# Mutating a nanobody against ApaG

The target is protein ApaG from Robiginitomaculaceae: MDKSENHGKSETKDGSAVPPIMPPMFEQRTGDVVVRVEPEYLAEQSSPSDGRFIWAYTVEIDNQSADDLRVTGRYWHIADSRGQVQEVRGQGVVGEKPVVKAGEQFRYTSGAPLSAPSGMMSGTYRVEPESGDAYDVEIPVFVLDSPFEGTMFN

The starting nanobody, numbered sequentially along the chain like the target, is: QVKLEESGGGSVQAGGSLRLSCAASGHGIIILYMGWFRQVPGKEREGVARIFTLKGLPWYADSVRDRFTISQDNAKNTVYLQMNSLKLEDTAIYYCTLYGLDEDEGLKEYLVWGQGTQVTVSS

Computed backbone of the complex, before any changes:
Amino acid sequence: MDKSENHGKSETKDGSAVPPIMPPMFEQRTGDVVVRVEPEYLAEQSSPSDGRFIWAYTVEIDNQSADDLRVTGRYWHIADSRGQVQEVRGQGVVGEKPVVKAGEQFRYTSGAPLSAPSGMMSGTYRVEPESGDAYDVEIPVFVLDSPFEGTMFN
Amino acid sequence: QVKLEESGGGSVQAGGSLRLSCAASGHGIIILYMGWFRQVPGKEREGVARIFTLKGLPWYADSVRDRFTISQDNAKNTVYLQMNSLKLEDTAIYYCTLYGLDEDEGLKEYLVWGQGTQVTVSS
């Protein structure tokens, strides 16, 4: 049996007040580049009794500059509520080195597992403009909160 | 430690269909993305489709949108690529990929590539 598409219902909403795809909680500008982050606690993938807390976080890199920018590297600093600190450096994002064209945005989602019920993340992206010199853009400090903050075993 | 088992490639006439599958095995990782890249000899690999496994969110390259469908079976850590209305330009080696994080060491990433599966579309 062929799978059919249902196109009788509108998928486009008039006056699309875009629901908060990216709530404006966490944002940082570096020159003409804005980095926005929306974290989301994933209760179904977490196991608080086992000390496992997982967030998704969606990043938007908004290139308001005049140059196309290739995202070539990332750095993350993660501190949790028990004082554990992790630092991560890697190439690109999610296995790619995307080009964010001048005046455009790039969005991706990744995960953050912690053994504590809360924490903070921050960092930088390394970007390379088409004109040559690489530079870092700042990632806002953002909070990883869960309903178990202050109530779970230390 | 993480291994990918790929299947489903082969030869088909234009307009036909094939289904690729890729099963992940291994412990101690959180799988974030599974999907496929493809490569025509002499060209760079290009992304075809992937799924963010924690929320089931698919992504497709423009060249395959509406013809290919990616899906997942989370109980088996397996993803499927249904390739319909195949064209000559879909001929390539298709590589399953997995991007994941270490379950205990935070954001230590794993990027794993399969061995590749030949898909050949003929007229």

All structures and binding changes described here are computed predictions, not measurements.

## L54G + D102G + L107K

This mutant is predicted to be strongly deleterious and has no reliable modelled pose. In the starting design, our baseline, CDR2 residue L54 rests against target L42 and Q45, CDR3 residue L107 meets target W76, I78 and V88, and D102 has no stable partner. Removing one leucine and putting a charge in place of the other probably costs hydrophobic contact at both sites.

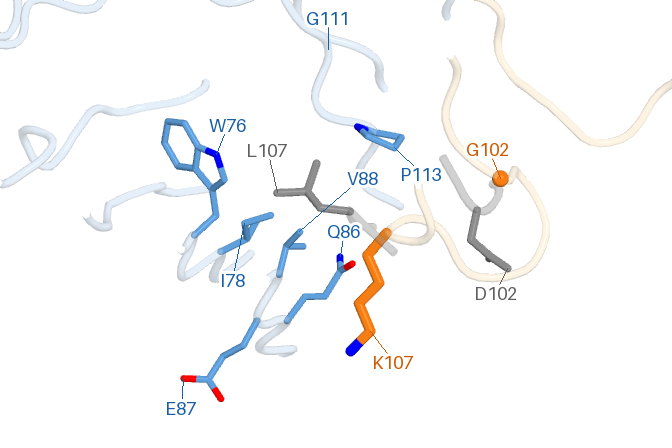
L107K and D102G near target W76, I78 and V88, with old side chains gray, new ones orange and target residues blue. Dashes in these pictures mark polar contacts in a single prediction; some don't hold up in repeat predictions, and the text doesn't count them.

## Y33L + L54M + D104Q

The combination is predicted to be deleterious. In CDR1, Y33 touches target V94 and T109 and hydrogen-bonds to the T109 backbone, whereas leucine keeps only V94. Binder M54 preserves the old contacts and adds target I54, and position 104 stays unengaged. The lost hydrogen bond is a plausible cause, though the pose also shifts.

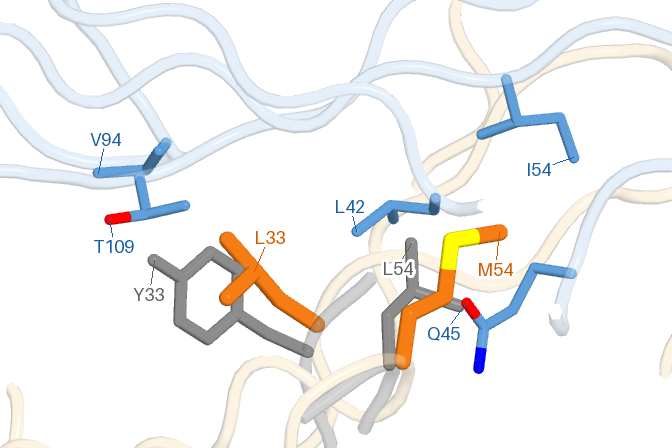
L54M and Y33L with target L42, Q45, I54, V94 and T109.

## Y33V + K55V + E105D

These mutations are also expected to be deleterious. Valine at binder position 33 loses the bond to target T109. In CDR2, K55V trades a salt bridge with target E40 for contact with T109, while CDR3 position 105 stays peripheral. Either polar loss could matter.

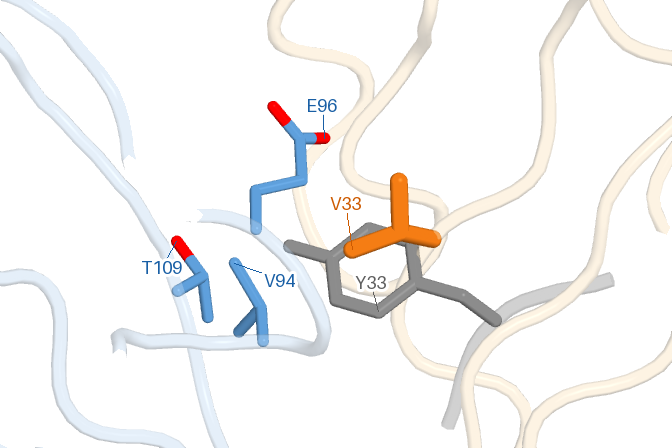
Y33V with target V94, E96 and T109.

## F52Y

On its own, F52Y is predicted to be strongly deleterious, leaving no dependable pose. The baseline's CDR2 phenylalanine nestles against target A56, T109 and S110. Tyrosine adds only a hydroxyl, which suggests that this site lacks either room for it or a hydrogen-bond partner.

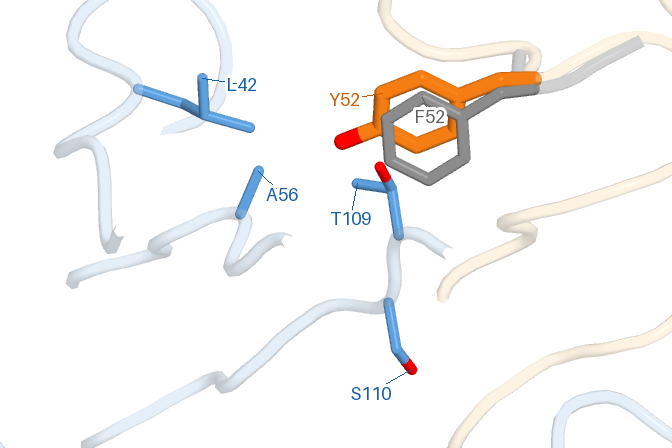
F52Y laid onto the baseline pose, with target L42, A56, T109 and S110.

## E105L

The prediction for E105L is neutral. The binder's glutamate only grazes target Q86, and leucine grazes Q86 and P113, so neither seems to contribute much. The pose shifts and binder L54 loses its backbone hydrogen bond to target Q45, at no evident cost.

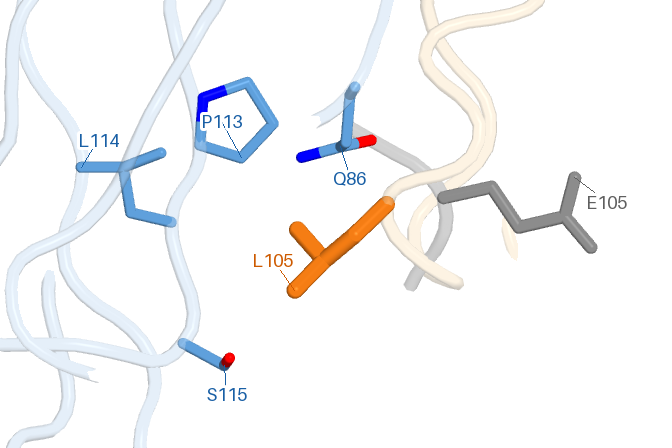
E105L near target Q86, P113 and L114.

## I30A + Y99T + L107I

Together these are predicted to be deleterious. Shortening CDR1 residue I30 removes its contact with target P113, and shortening CDR3 residue Y99 removes its contact with target V94. In a shifted pose, binder I107 stays engaged with target I78, V88 and A112, and its backbone bonds to Q86. The shortened side chains are therefore the likelier culprits.

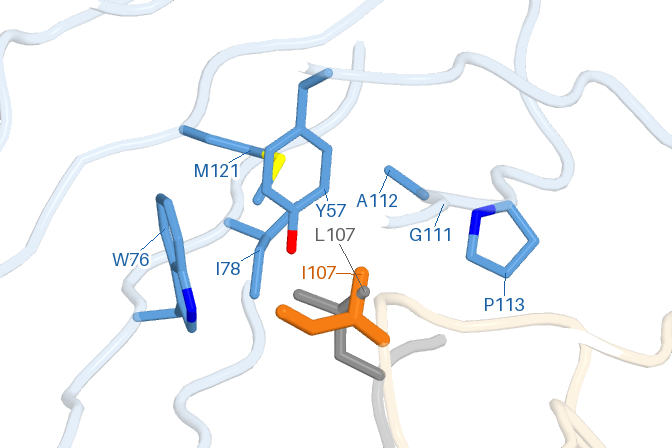
L107I among target W76, I78, A112 and P113.

## L101Y

L101Y is computed to be neutral. The CDR3 leucine lies against target G111, while tyrosine hydrogen-bonds to the G111 backbone and reaches P113. The shifted pose adds hydrogen bonds elsewhere too, so the contacts do not explain the lack of gain.

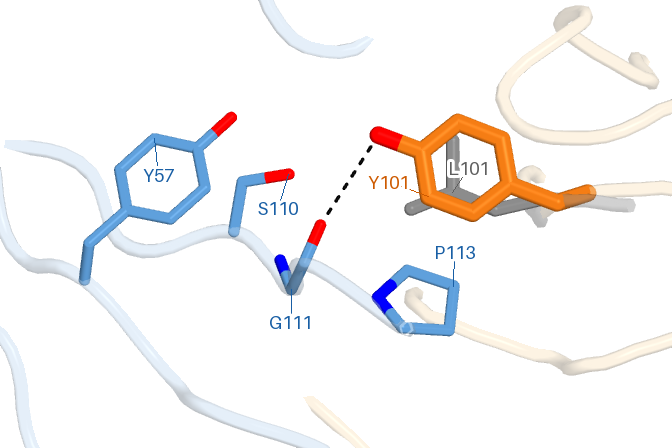
L101Y beside target S110, G111 and P113.

## G106H

This mutation is likewise predicted to be neutral. The CDR3 glycine skims target Q86 and P113, whereas histidine hydrogen-bonds with both and touches L114. Burying polar groups means stripping away water, which may offset the new bonds. The baseline remains the starting design.

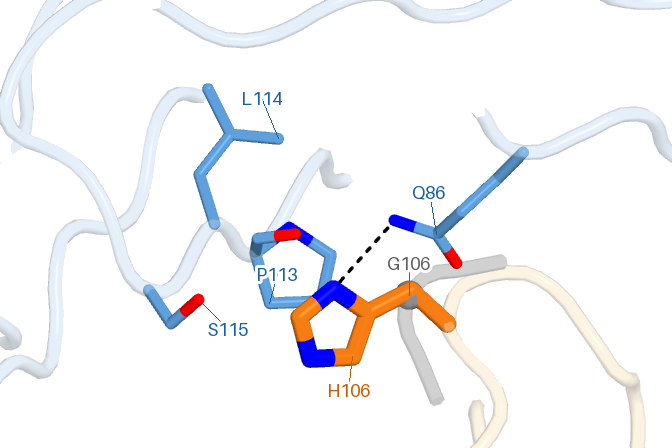
G106H with target Q86, P113 and L114.

## L54Y + E103R + G106S

A strongly deleterious effect is predicted, and the binder cannot be placed with confidence. CDR3 residue E103 normally forms a salt bridge with target R52, so arginine would set like charges together. Tyrosine at binder position 54 may also crowd target L42 and Q45. Neither effect can be separated from that of G106S.

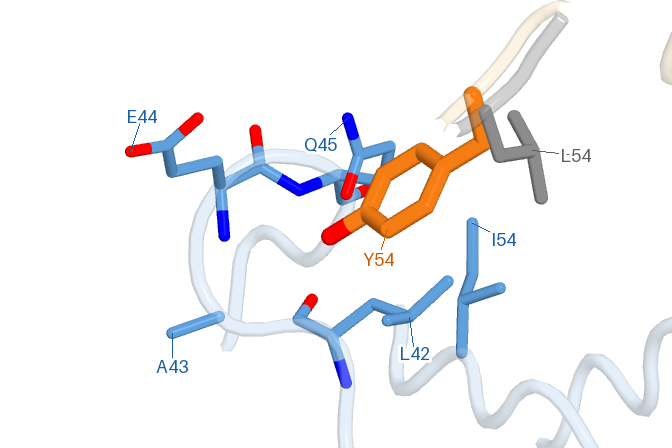
L54Y laid onto the baseline pose, with target L42, Q45 and I54.

## I30T + Y33F + E103T

This mutant is predicted to be deleterious. Binder T30 still touches target P113, but F33, lacking tyrosine's hydroxyl, loses the bond to target T109. Binder T103 gives up the salt bridge with target R52 and meets P113 instead. Nonpolar contact apparently does not replace these polar links.

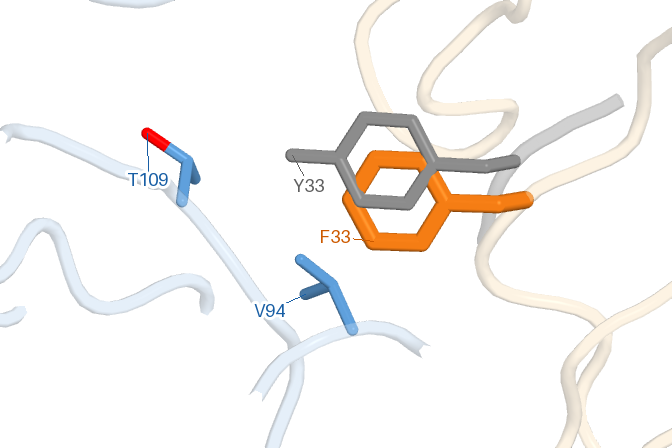
Y33F with target V94 and T109.

## Y33L + Y99L + G106L

The predicted effect is deleterious. Binder L33 again lacks the bond to target T109, and L99 only brushes target V94. Binder L106 gains contact with target P113 and L114, seemingly too little to compensate.

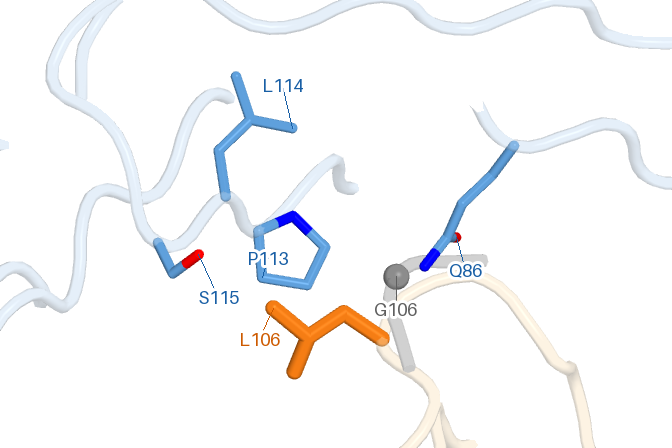
G106L with target Q86, P113 and L114.

## L57Q + Y99I + E105D

This combination is predicted to be beneficial and becomes the baseline. Binder I99 holds the contact with target V94 that threonine and leucine did not fully keep. In CDR2, Q57 comes just within reach of target T109, while D105 stays marginal.

The pose shifts, bringing framework residue F37 against target E96 and binder R50 against target V94. Binder E109 gains a hydrogen bond to target S110, although L107 leaves target V88. The benefit may come from this overall fit and cannot be assigned to one mutation.

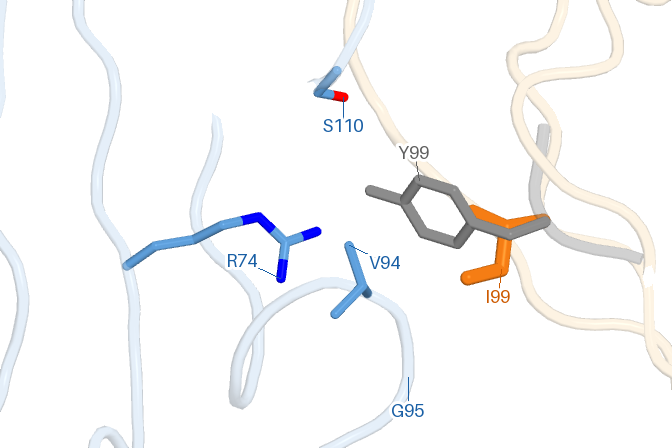
Y99I with target R74, V94 and G95.

## Y33E + E103S + L107V

Against the new baseline, these mutations are predicted to be strongly deleterious, with no trustworthy pose. Y33E brings a charge beside target V94 and T109, and L107V shortens a side chain that now meets target I78, A112, P113 and M121. Binder E103 only skims target R52 in this baseline, so its loss may matter less.

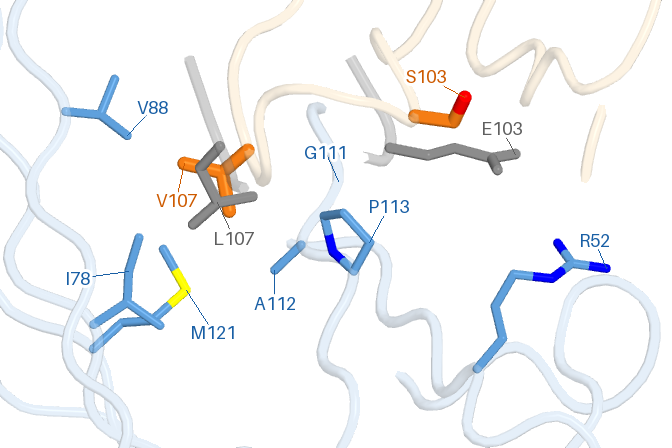
L107V and E103S with target R52, I78, A112 and M121.

## D105L

D105L is expected to be neutral. Aspartate and leucine alike make only glancing contact with target Q86. As with E105L, the binder seems indifferent to charge at this peripheral position.

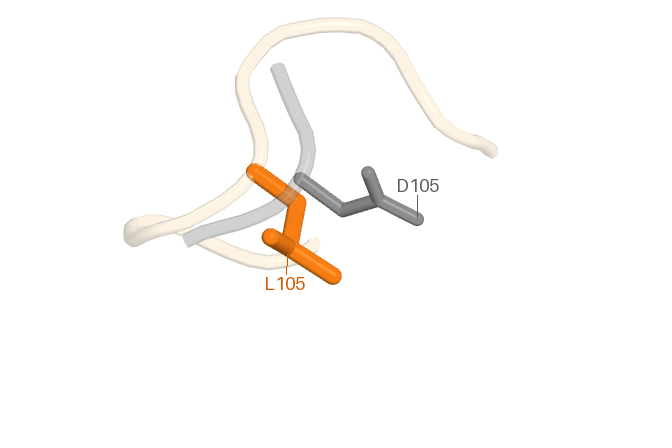
D105L, with no target residue close enough to be drawn.

## L32M + L107R + E109L

The trio is predicted to be strongly deleterious and yields no credible pose. L107R puts a charge into the hydrophobic patch around target I78. E109L removes the CDR3 carboxylate that pairs with target R74 and hydrogen-bonds to S110. Either seems more disruptive than changing CDR1 residue L32, which lightly touches target S110 and G111.

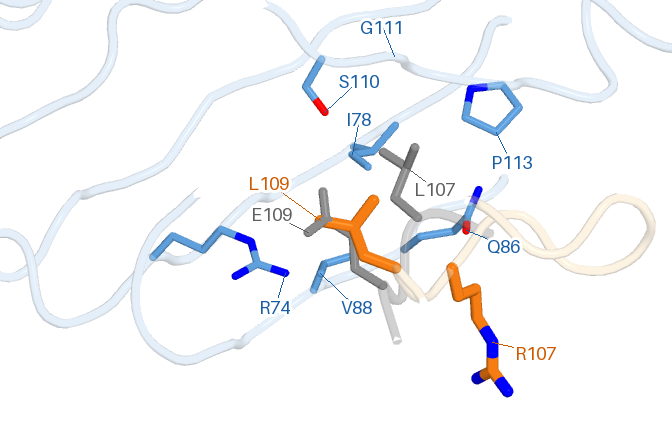
L107R and E109L with target R74, I78, V88 and S110.

## Y33N

Y33N is predicted to be beneficial and is carried forward. Asparagine gives up the ring's contact with target V94 but keeps the hydrogen bond to the T109 backbone, which leucine, valine and phenylalanine all lacked. Binder L32 and F52 now settle against target G111, and F52 also reaches target L42. A small, neutral polar side chain may preserve the bond while letting its neighbors sit closer.

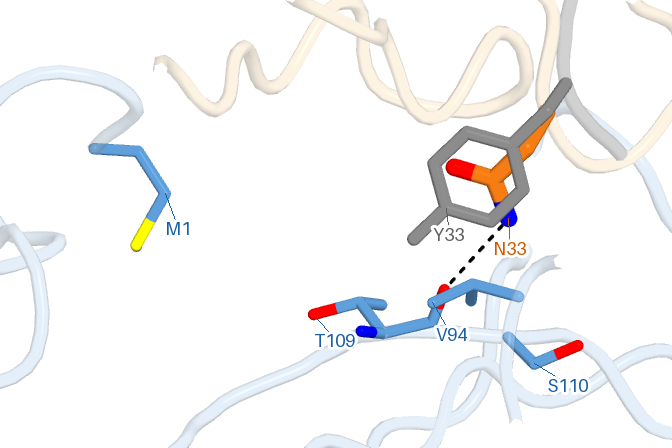
Y33N with target V94, T109 and S110.

## G100Y + L101S + L107I

These CDR3 mutations are predicted to be beneficial and join the baseline. Binder I107 gains target W76 and V88 in exchange for P113, keeping I78, A112 and the backbone bond to Q86. Binder Y100 has no stable partner, and S101 loosens its hold on target P113.

Isoleucine's fit is a plausible explanation, but it is never tested alone and also appears in an earlier deleterious mutant. Replacing glycine could also stiffen the loop.

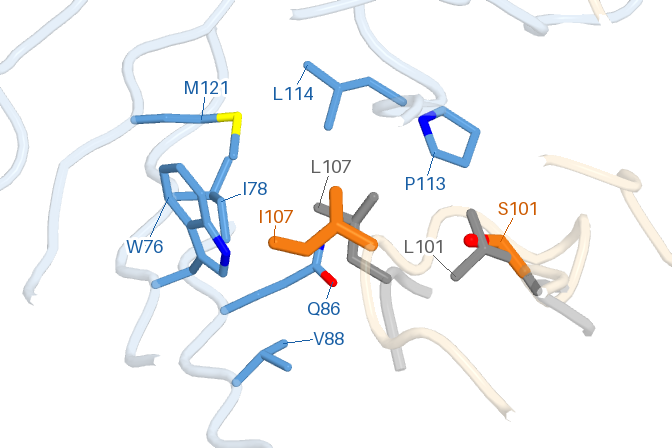
L107I and L101S with target W76, I78, V88 and P113.

## E109W

The prediction for E109W is strongly deleterious. Tryptophan lies against target Y57 and R74 and bonds to the G111 backbone, but forfeits the R74 salt bridge and S110 hydrogen bond. Binder E103 also loses its salt bridge with target R52, and binder I107 leaves target W76 and V88. The bulky ring probably displaces CDR3 as well as removing a useful charge.

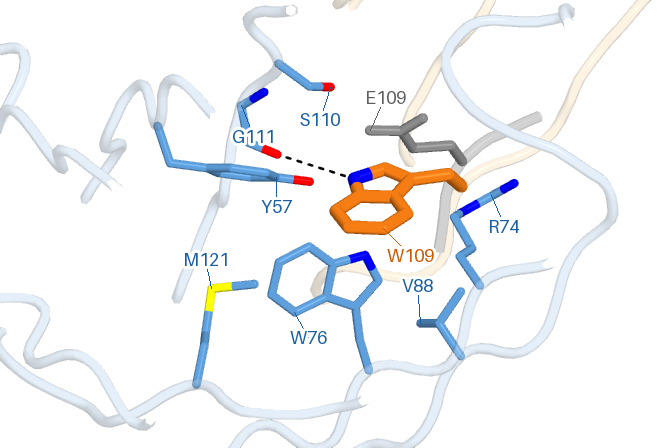
E109W with target Y57, R74, S110 and G111.

## What ApaG wants from a binder

The best design carries Y33N + L57Q + Y99I + G100Y + L101S + E105D + L107I and is predicted to bind far better than the start, with a confidently modelled interface.

Its sequence is: QVKLEESGGGSVQAGGSLRLSCAASGHGIIILNMGWFRQVPGKEREGVARIFTLKGQPWYADSVRDRFTISQDNAKNTVYLQMNSLKLEDTAIYYCTLIYSDEDDGIKEYLVWGQGTQVTVSS

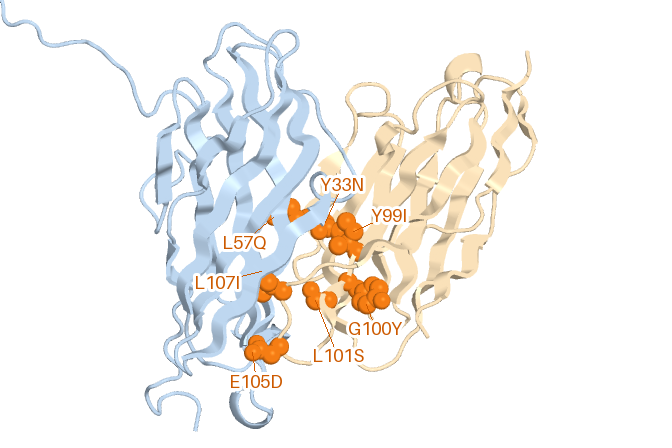
The final complex, with the target pale blue, the binder pale orange and side chains that differ from the start as orange spheres.

The predictions favor well-fitted hydrophobic side chains across the target's strands. Binder F52 covers target A56 and T109 through G111, I99 meets target V94, and I107 fills the patch formed by target W76, I78, V88 and A112. Binder L54 adds contact with target L42 and Q45, and I30 with target I54 and P113.

They also favor specific polar partners. Binder position 33 does best with a small, neutral side chain that bonds to the target T109 backbone, and position 109 with a glutamate facing target R74. Binder R50, K55 and E103 complement target E96, E40 and R52, although their separate contributions are untested.

The clearest changes to avoid are a hydroxyl on binder F52 and tryptophan in place of E109, each predicted to be strongly deleterious alone. Combined mutants also argue against nonpolar or acidic residues at 33, positive charge at 107, and shortening the hydrophobic side chains. Binder position 105 tolerates varied chemistry, and extra contacts from 101 or 106 bring no predicted gain by themselves.